Interviewer: The target is protease synthase and sporulation negative regulatory protein PAI 1.

Target sequence: MTEITLRAACVRDAREVAILHVAVWQQTYRDLAPENAFVTLDESYRFEKWNEKLSVPEADQLVLVAEKENRLVGIAAAGAPSEKAFGGRGEIKFLYIDPDFKRQGIGRHLLRNLATHLRDRQYPGVALSVVEGNRAATAFYEALGAEIIGRYVDPGPIWRSQNIVMAWDDFGVLIQ

Starting nanobody: EVQLVESGGGLVQAGGSLRLSCVASGITSSFRDVAWYRQPPGNERDWVATIIKGDRDYADSVKGRFTVSRDNAKNTLYLQMNSLEPEDTATYYCWDYFFRIWGQGTLVTVSS

The predicted pose of the binder on its target:
């Protein structure tokens, strides 16, 4: 079994990260997102945004990539909360795993590292949003001990998704 | 750190015009997928106008009266508001779609 490694992302990763992001996003949301979102949020668009994000970090930003056989098979990011619904908890911004590499513990490993980062930044907990109807993600976070604490509608305008807020207030549950 | 700062709000009589500005700082190449929202007193924040991948779109209530534009060299988003009505009274917010960043808002009051 080939070893999975985690490392911090750098600006040179932007293209490969964008490719992974588009592929996973489109597969995850094909029956949930409006058609125009797939056209608008393409590889070129995500490359430009990832290049910028990796060049100029946001507050408390950490971006991790998971690698196997010298390719990116996962991406995750954390930072300061972007929505009031998170209640001041540190936010998990993204967690995308190549579908061919799911159920190998990659998501849990990434989350553990991000949770450690948010704890070290002294956030009171961890929060994230899941699009309503994304049952795989909901089940994954529930299995890791997350609790539903609220809901909100994404501002949009591309997609005003209905979001469920899931949270952990005990870092030990994620870090153990 | 990326920050958005709106300006240009104020008191104006019905039928008048205002131009709002939103300047991005701590940014970055694009500031291109952006929007204006507004929050009338005691109400929820409503979408007003967008620029996404160069395409402009407007809420029906402002179409023909408001024009959104962007100056790439200055990382500035504009909202030209003409033929203002009392119903346009609100705090206007600038929004960056990808970074999910709101500005602080600028108040527009339209008196009858």
């Amino acid at each position: 079994m080939t070893e999975i490694t985690l490392r911090a992302a750098c600006v040179r990763d932007a293209r490969e990260v964008a490719i992974l992001h588009v592929a996973v996003w489109q597969q995850t949301y094909r029956d949930l997102a409006p058609e125009n979102a797939f056209v608008t949020l393409d590889e070129s668009y995500r490359f430009e945004k990832w290049n910028e994000k990796l060049s100029v970090p946001e507050a408390d930003q950490l971006v991790l990539v998971a690698e196997k056989e010298n390719r990116l098979v996962g991406i995750a990011a954390a930072g300061a909360p972007s929505e009031k619904a998170f209640g001041g908890r540190g936010e998990i911004k993204f967690l995308y795993i190549d579908p061919d590499f799911k159920r190998q513990g990659i998501g849990r490993h990434l989350l553990r590292n991000l949770a450690t980062h948010l704890r070290d930044r002294q956030y009171p907990g961890v929060a994230l949003s899941v699009v309503e109807g994304n049952r795989a993600a909901t089940a994954f976070y529930e299995a890791l001990g997350a609790e539903i604490i609220g809901r909100y509608v994404d501002p949009g305008p591309i997609w005003r998704s209905q979001n469920i807020v899931m949270a952990w207030d005990d870092f030990g549950v994620l870090i153990q | 750190e990326v920050q958005l700062v709106e300006s240009g709000g104020g008191l104006v009589q019905a039928g008048g015009s205002l131009r709002l500005s939103c300047v991005a700082s701590g940014i970055t190449s694009s500031f291109r997928d952006v929007a204006w929202y507004r929050q009338p007193p005691g109400n929820e924040r409503d979408w007003v106008a967008t620029i996404i991948k160069g395409d402009r779109d407007y809420a029906d209530s402002v179409k023909g009266r408001f024009t959104v534009s962007r100056d790439n060299a200055k990382n500035t988003l504009y909202l030209q508001m003409n033929s203002l009505e009392p119903e346009d009274t609100a705090t206007y917010y600038c929004w960056d779609y990808f970074f999910r960043i709101w500005g602080q808002g600028t108040l527009v009051t339209v008196s009858s």

Designer: Every structure and binding outcome here is predicted from modeled complexes, not measured.

Interviewer: Numbering sequentially along each chain, what does F98L in the binder's CDR3 do?

Designer: It is predicted to be harmless, with no real gain. Phenylalanine lies against the target's helical residues K49 and K53, while leucine touches K49 and E52. Either nonpolar side chain seems acceptable in this setting. The starting design remains the template.

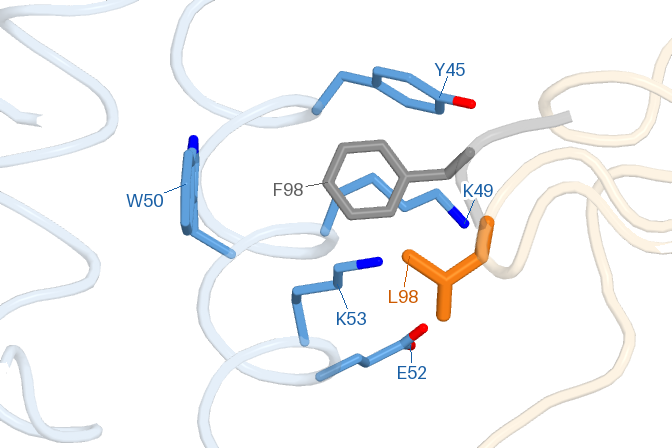
F98L beside target K49, E52 and K53, with the old side chain gray, the new one orange and target residues blue. These views use one predicted model apiece and draw its polar contacts as dashes; a bond that most other predictions lack is treated as absent in the text.

Interviewer: What about D33G in CDR1 with F98Q?

Designer: That mutant is predicted to bind far worse, and has no reliable pose. In the template, D33 hydrogen-bonds to the target's Y45 and forms a salt bridge with its K49. Glycine can do neither, and glutamine replaces the ring at 98 with a polar group. Either loss could be responsible.

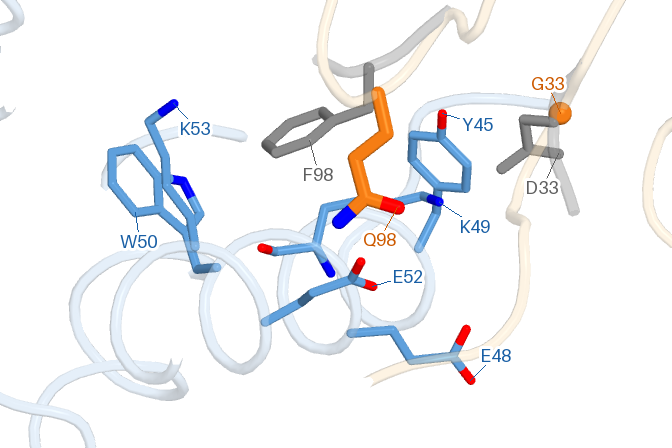
F98Q and D33G laid onto the earlier pose, near target Y45, K49 and K53.

Interviewer: And S29L in CDR1 with K53R in CDR2?

Designer: The predicted effect is neutral, so the template stays. Arginine preserves lysine's salt bridge to target D42 and hydrogen bond to the T40 backbone, and adds a bond to S44. Serine only grazes target E52, so leucine's lack of steady contact gives up little.

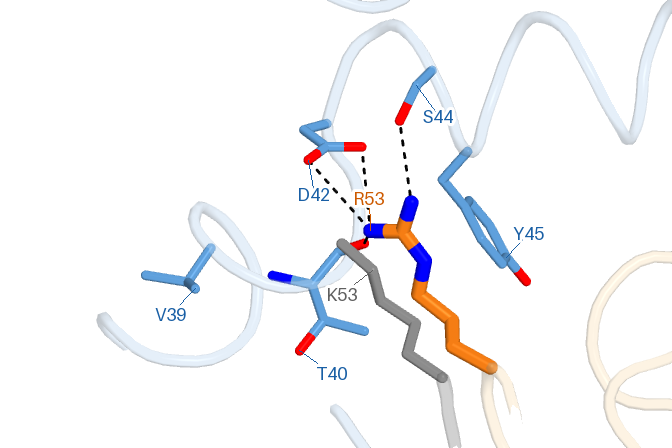
K53R near target T40, D42, S44 and Y45.

Interviewer: Suppose K53R comes with Y97D and F99H in CDR3.

Designer: This mutant comes out ahead in the prediction and becomes the template. R53 still engages the target's T40 and D42. D97 rests on target P157, where tyrosine touched G156 and I158. H99 trades phenylalanine's packing on target E58 for a hydrogen bond to E52, while the binder's D33 lets go of Y45. That polar pairing with E52 may contribute, but no change is isolated.

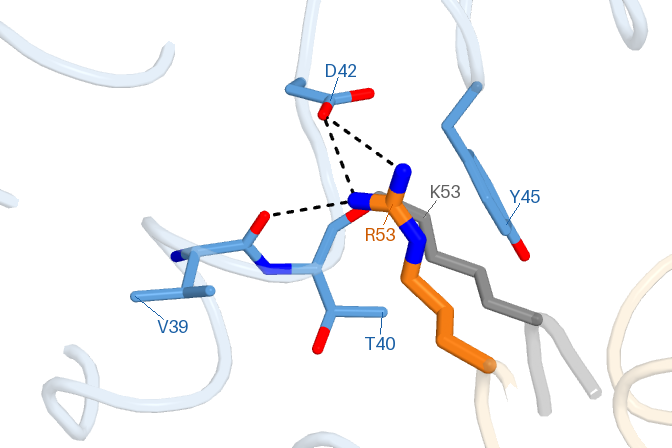
K53R beside target T40, D42 and Y45.

Interviewer: How do A35T in CDR1, W95F in CDR3 and F98L fare together?

Designer: They are expected to hurt badly. Phenylalanine at 95 still covers target P155, but lacks the ring NH that lets tryptophan bond to the G156 backbone. F98 in this template lies across the target's Y45, E48 and K49, whereas leucine shifts to K49 and E52, and the binder's H99 loses its bond. Position 35 only brushes target P157 either way. The damage could be shared.

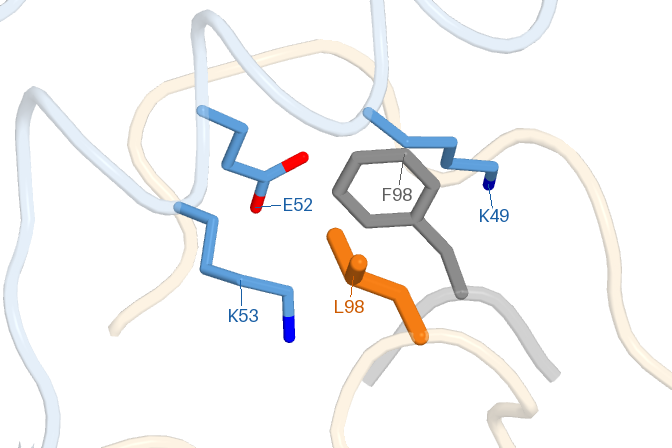
F98L near target K49, E52 and K53, with the old binder laid onto the new pose.

Interviewer: What happens with D55V in CDR2 and F98Y?

Designer: The predicted effect is negative. Neither residue at 55 makes steady contact. Tyrosine hydrogen-bonds to the target's K53 backbone and touches K49 and E52, but leaves Y45 and E48, which may be a poor exchange.

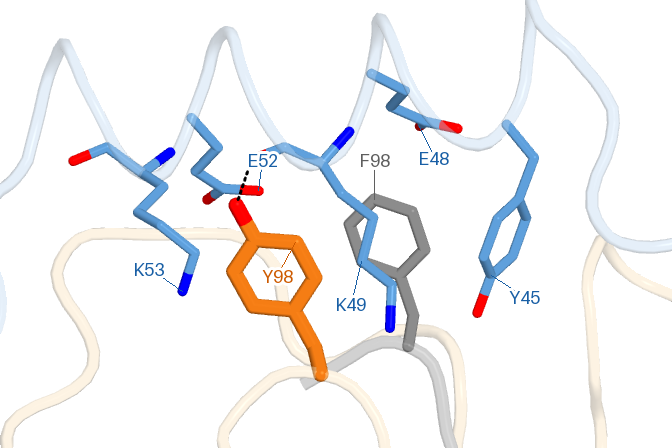
F98Y among target Y45, E48, K49, E52 and K53.

Interviewer: And S29H, D97S and F98L?

Designer: That combination falls behind in the prediction. The binder's S29 and H99 hydrogen-bond to target E52 in the template, and the mutant keeps neither bond. Serine at 97 hardly reaches the target's loop, and leucine packs only against E52. Salt bridges gained by the binder's D33 and R100 apparently don't compensate.

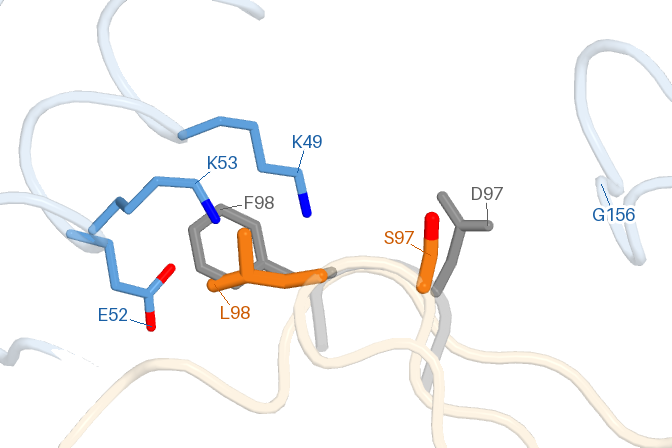
F98L and D97S near target K49, E52 and G156, with the old binder laid onto the new pose.

Interviewer: What does F98Y do alone?

Designer: It is predicted to bind worse. Tyrosine again bonds to the target's K53 backbone, giving up the packing on Y45, E48 and K49, and the binder's H99 loses E52. On this template, the added hydroxyl seems to favor a less useful placement.

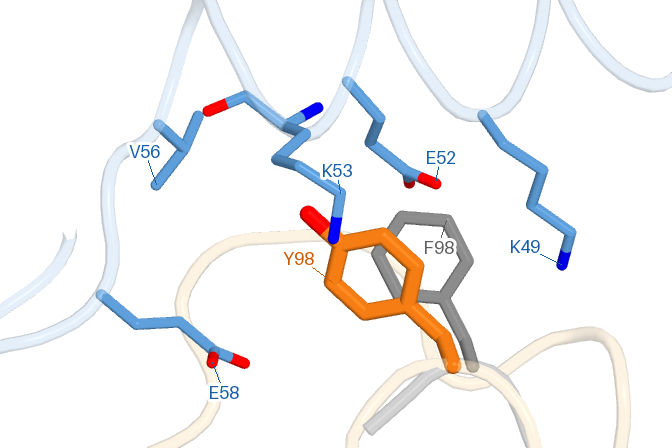
F98Y near target K49, E52 and K53, with the old binder laid onto the new pose.

Interviewer: How about D97W?

Designer: It is expected to help, and this mutant becomes the template. Aspartate touches only target P157, whereas tryptophan spans T40, L41, Y45, P157 and I158. This is a lone change, so the credit is clear. A broad ring probably suits that largely nonpolar surface better than a small charged group.

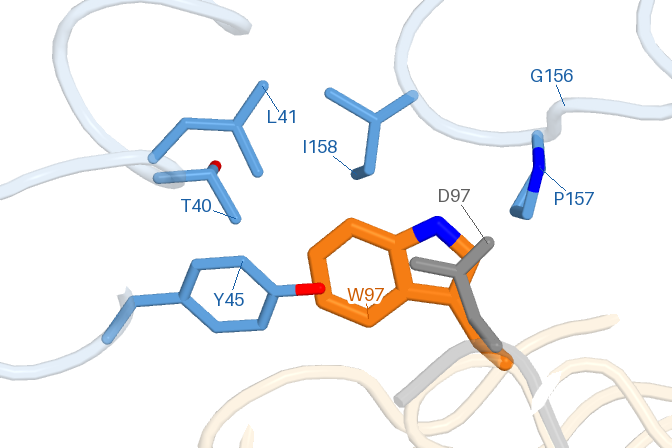
D97W among target T40, L41, Y45, P157 and I158.

Interviewer: What is the effect of I52F in CDR2?

Designer: It is predicted to be very harmful. Isoleucine sits against the target's P157 and I158. Phenylalanine leaves P157 and reaches T40, which the binder's W97 no longer touches. The two rings may be competing for space.

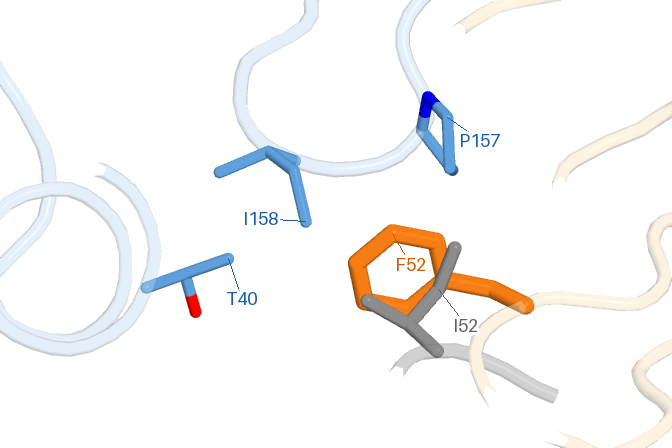
I52F beside target T40, P157 and I158.

Interviewer: And V34A in CDR1 with F98Y?

Designer: The mutant lands far behind in the prediction. Tyrosine stays on the target's Y45 and K49, losing E48 but adding a bond to the K49 backbone. Position 34 has no steady contact before or after. The contacts don't explain so large a drop, though a smaller residue at 34 might weaken the nanobody's own packing.

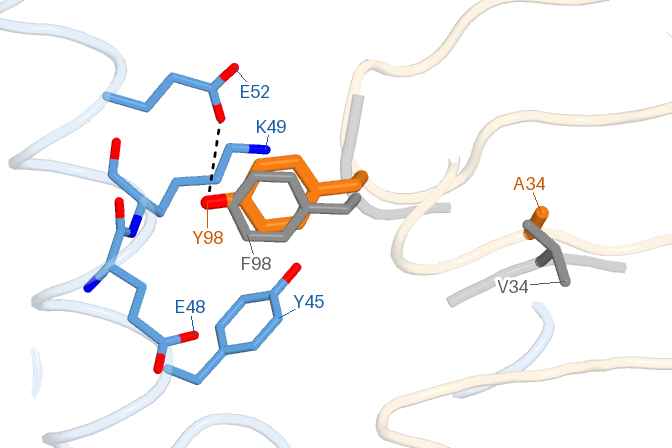
F98Y and V34A, with target Y45, E48, K49 and E52.

Interviewer: What does F98L alone do on the current template?

Designer: Here it is predicted to bind much worse. Leucine touches the target's K49 and E52, giving up Y45 and E48. The binder's W97 also comes off T40, and its H99 loses E52. The same change is neutral in the starting design, so its cost seems to depend on the neighboring residues.

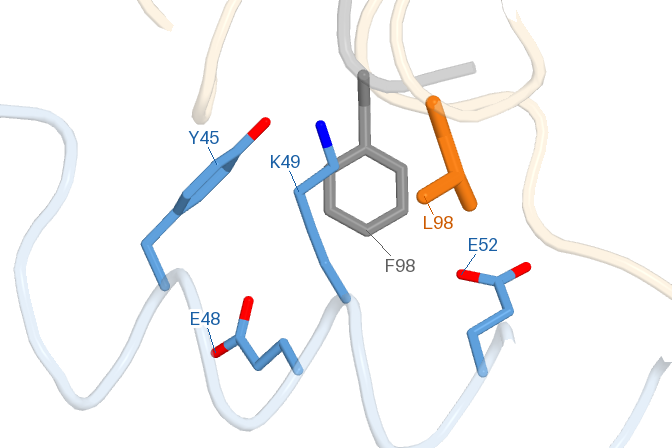
F98L near target Y45, E48, K49 and E52.

Interviewer: What about S29A, R53L and, in CDR3, R100N?

Designer: The predicted effect is strongly negative, with no dependable pose. In the template, S29 bonds to target E52, R53 pairs with D42, and R100 pairs with E83 and D154. The replacements remove a hydroxyl and positive charges that face acidic groups, a plausible cause, though their shares can't be separated.

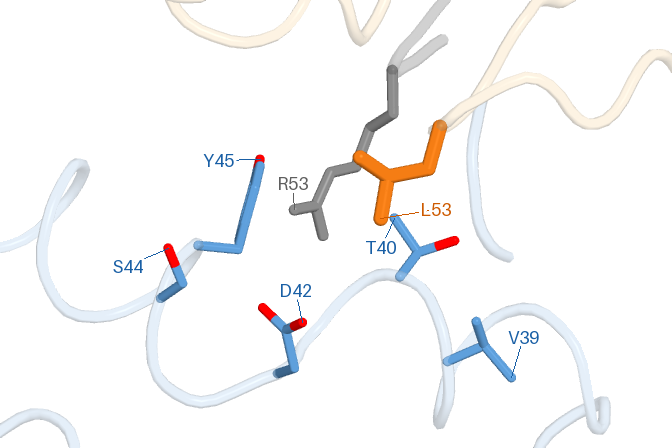
R53L near target T40, D42 and Y45.

Interviewer: And I52F together with F98Y?

Designer: They are expected to hurt considerably. F52 keeps the target's P157 this time, but again takes up T40 as the binder's W97 leaves it. Tyrosine stays on target Y45 and K49 and bonds to E52. Since I52F alone is predicted to be very harmful, it is the likelier cause.

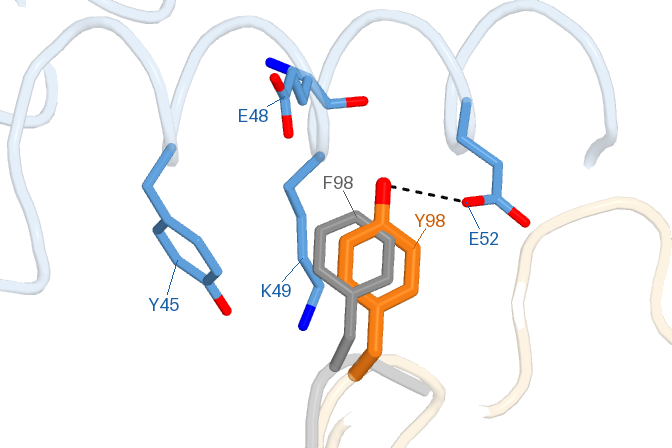
F98Y beside target Y45, K49 and E52.

Interviewer: How does a mutant with S29T, F98Y and R100F do?

Designer: It comes out far behind in the prediction, and its pose is too uncertain to read. Phenylalanine at 100 cannot replace arginine's salt bridges to the target's E83 and D154. That is a reasonable suspect, but the changes at 29 and 98 could also disturb contacts with the target's helix.

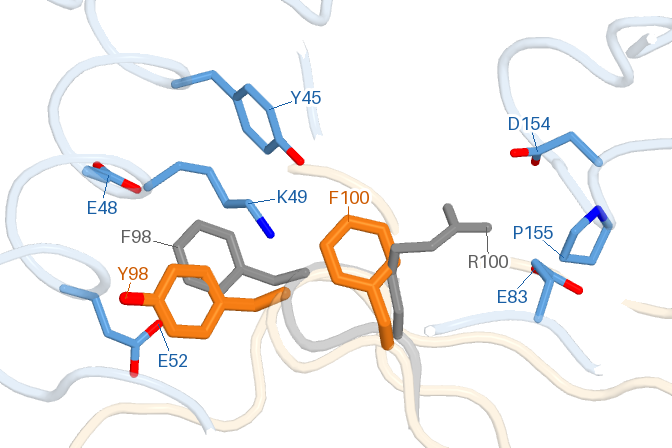
F98Y and R100F laid onto the earlier pose, near target K49, E83 and D154.

Interviewer: What about F31T in CDR1 with F98Y?

Designer: This mutant is predicted to bind far better, and becomes the template. Neither residue at 31 makes steady contact. Y98 leaves the target's Y45 and E48, but lies against K49 and bonds to its backbone. The binder's T28 gains packing on target E52 and V56, and D33 bonds to Y45, while I52, R53 and W97 each give up some contact. F98Y alone is unfavorable on an earlier template, so threonine may let CDR1 settle differently. F31T is never tested alone, however, and the credit belongs to the pair.

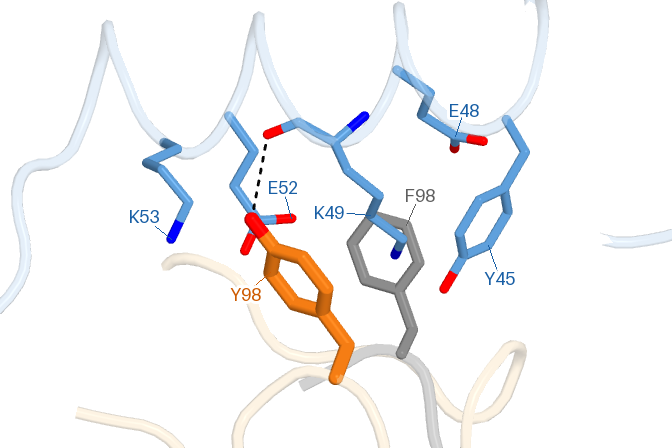
F98Y among target Y45, E48, K49, E52 and K53.

Interviewer: And T28L in CDR1 with Y98R?

Designer: That is predicted to be severely harmful, and no trustworthy pose emerges. Leucine may fit poorly where T28 meets the target's E52 and V56, and arginine would bring positive charge close to its K49 and K53. Either could unseat the binder.

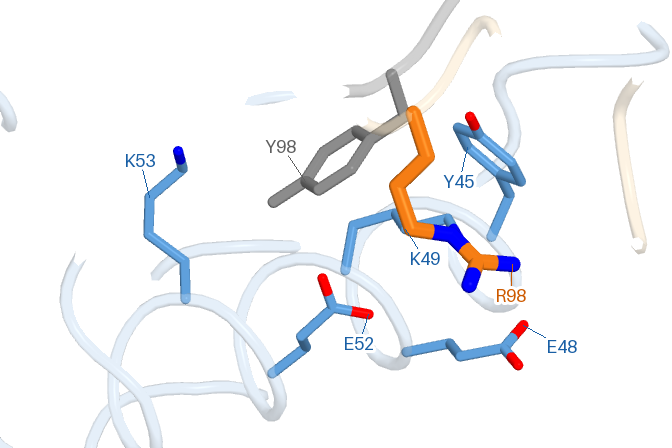
Y98R laid onto the earlier pose, near target K49, E52 and K53.

Interviewer: What do A35I and Y98W do?

Designer: The mutant is predicted to bind far worse. Tryptophan keeps the bond to the target's K49 backbone and extends to W50 and K53, while isoleucine touches P157 as alanine does. But the binder's T28 comes off E52 and V56, and its I52 off T40. The added bulk may shift the binder, despite the wider contact at 98.

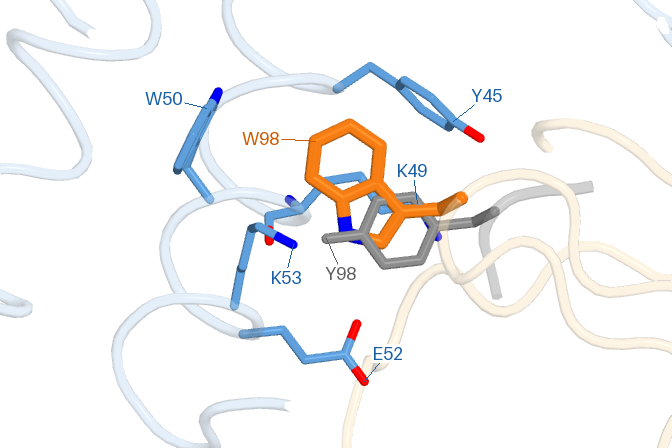
Y98W beside target K49, W50 and K53.

Interviewer: Which design is best overall?

Designer: The one carrying F31T, K53R, Y97W, F98Y and F99H. It is predicted to bind far better than the start, with a confidently modeled interface.

Final sequence: EVQLVESGGGLVQAGGSLRLSCVASGITSSTRDVAWYRQPPGNERDWVATIIRGDRDYADSVKGRFTVSRDNAKNTLYLQMNSLEPEDTATYYCWDWYHRIWGQGTLVTVSS

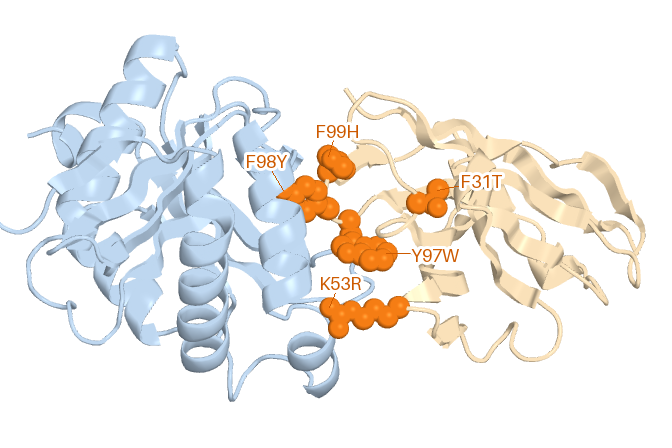
The final complex, with the target pale blue, the binder pale orange and the side chains that differ from the start as orange spheres.

Interviewer: So what does this target want from a binder?

Designer: The predictions favor nonpolar cover for the target's loop from P155 to I158. Tryptophan at binder position 97 has the clearest support, and works alongside W95, which also bonds to the G156 backbone. Framework residues Y37, W47 and W102 complete that cover.

Around it, the favored designs match the target's charges: D33 faces K49, arginine or lysine at 53 faces D42, and R100 faces E83 and D154. Along the target's helix, they place H99 on E52, T28 on E52 and V56, and a six-membered aromatic ring at 98 on K49, with tyrosine favored only in the design carrying T31.

The predictions argue against phenylalanine at 52, and against leucine at 98 in the later templates. With less certainty, because those changes come in groups, they also discourage removing the charges at 33, 53 and 100, replacing W95, shrinking V34, enlarging T28 or A35, and putting glutamine, arginine or tryptophan at 98.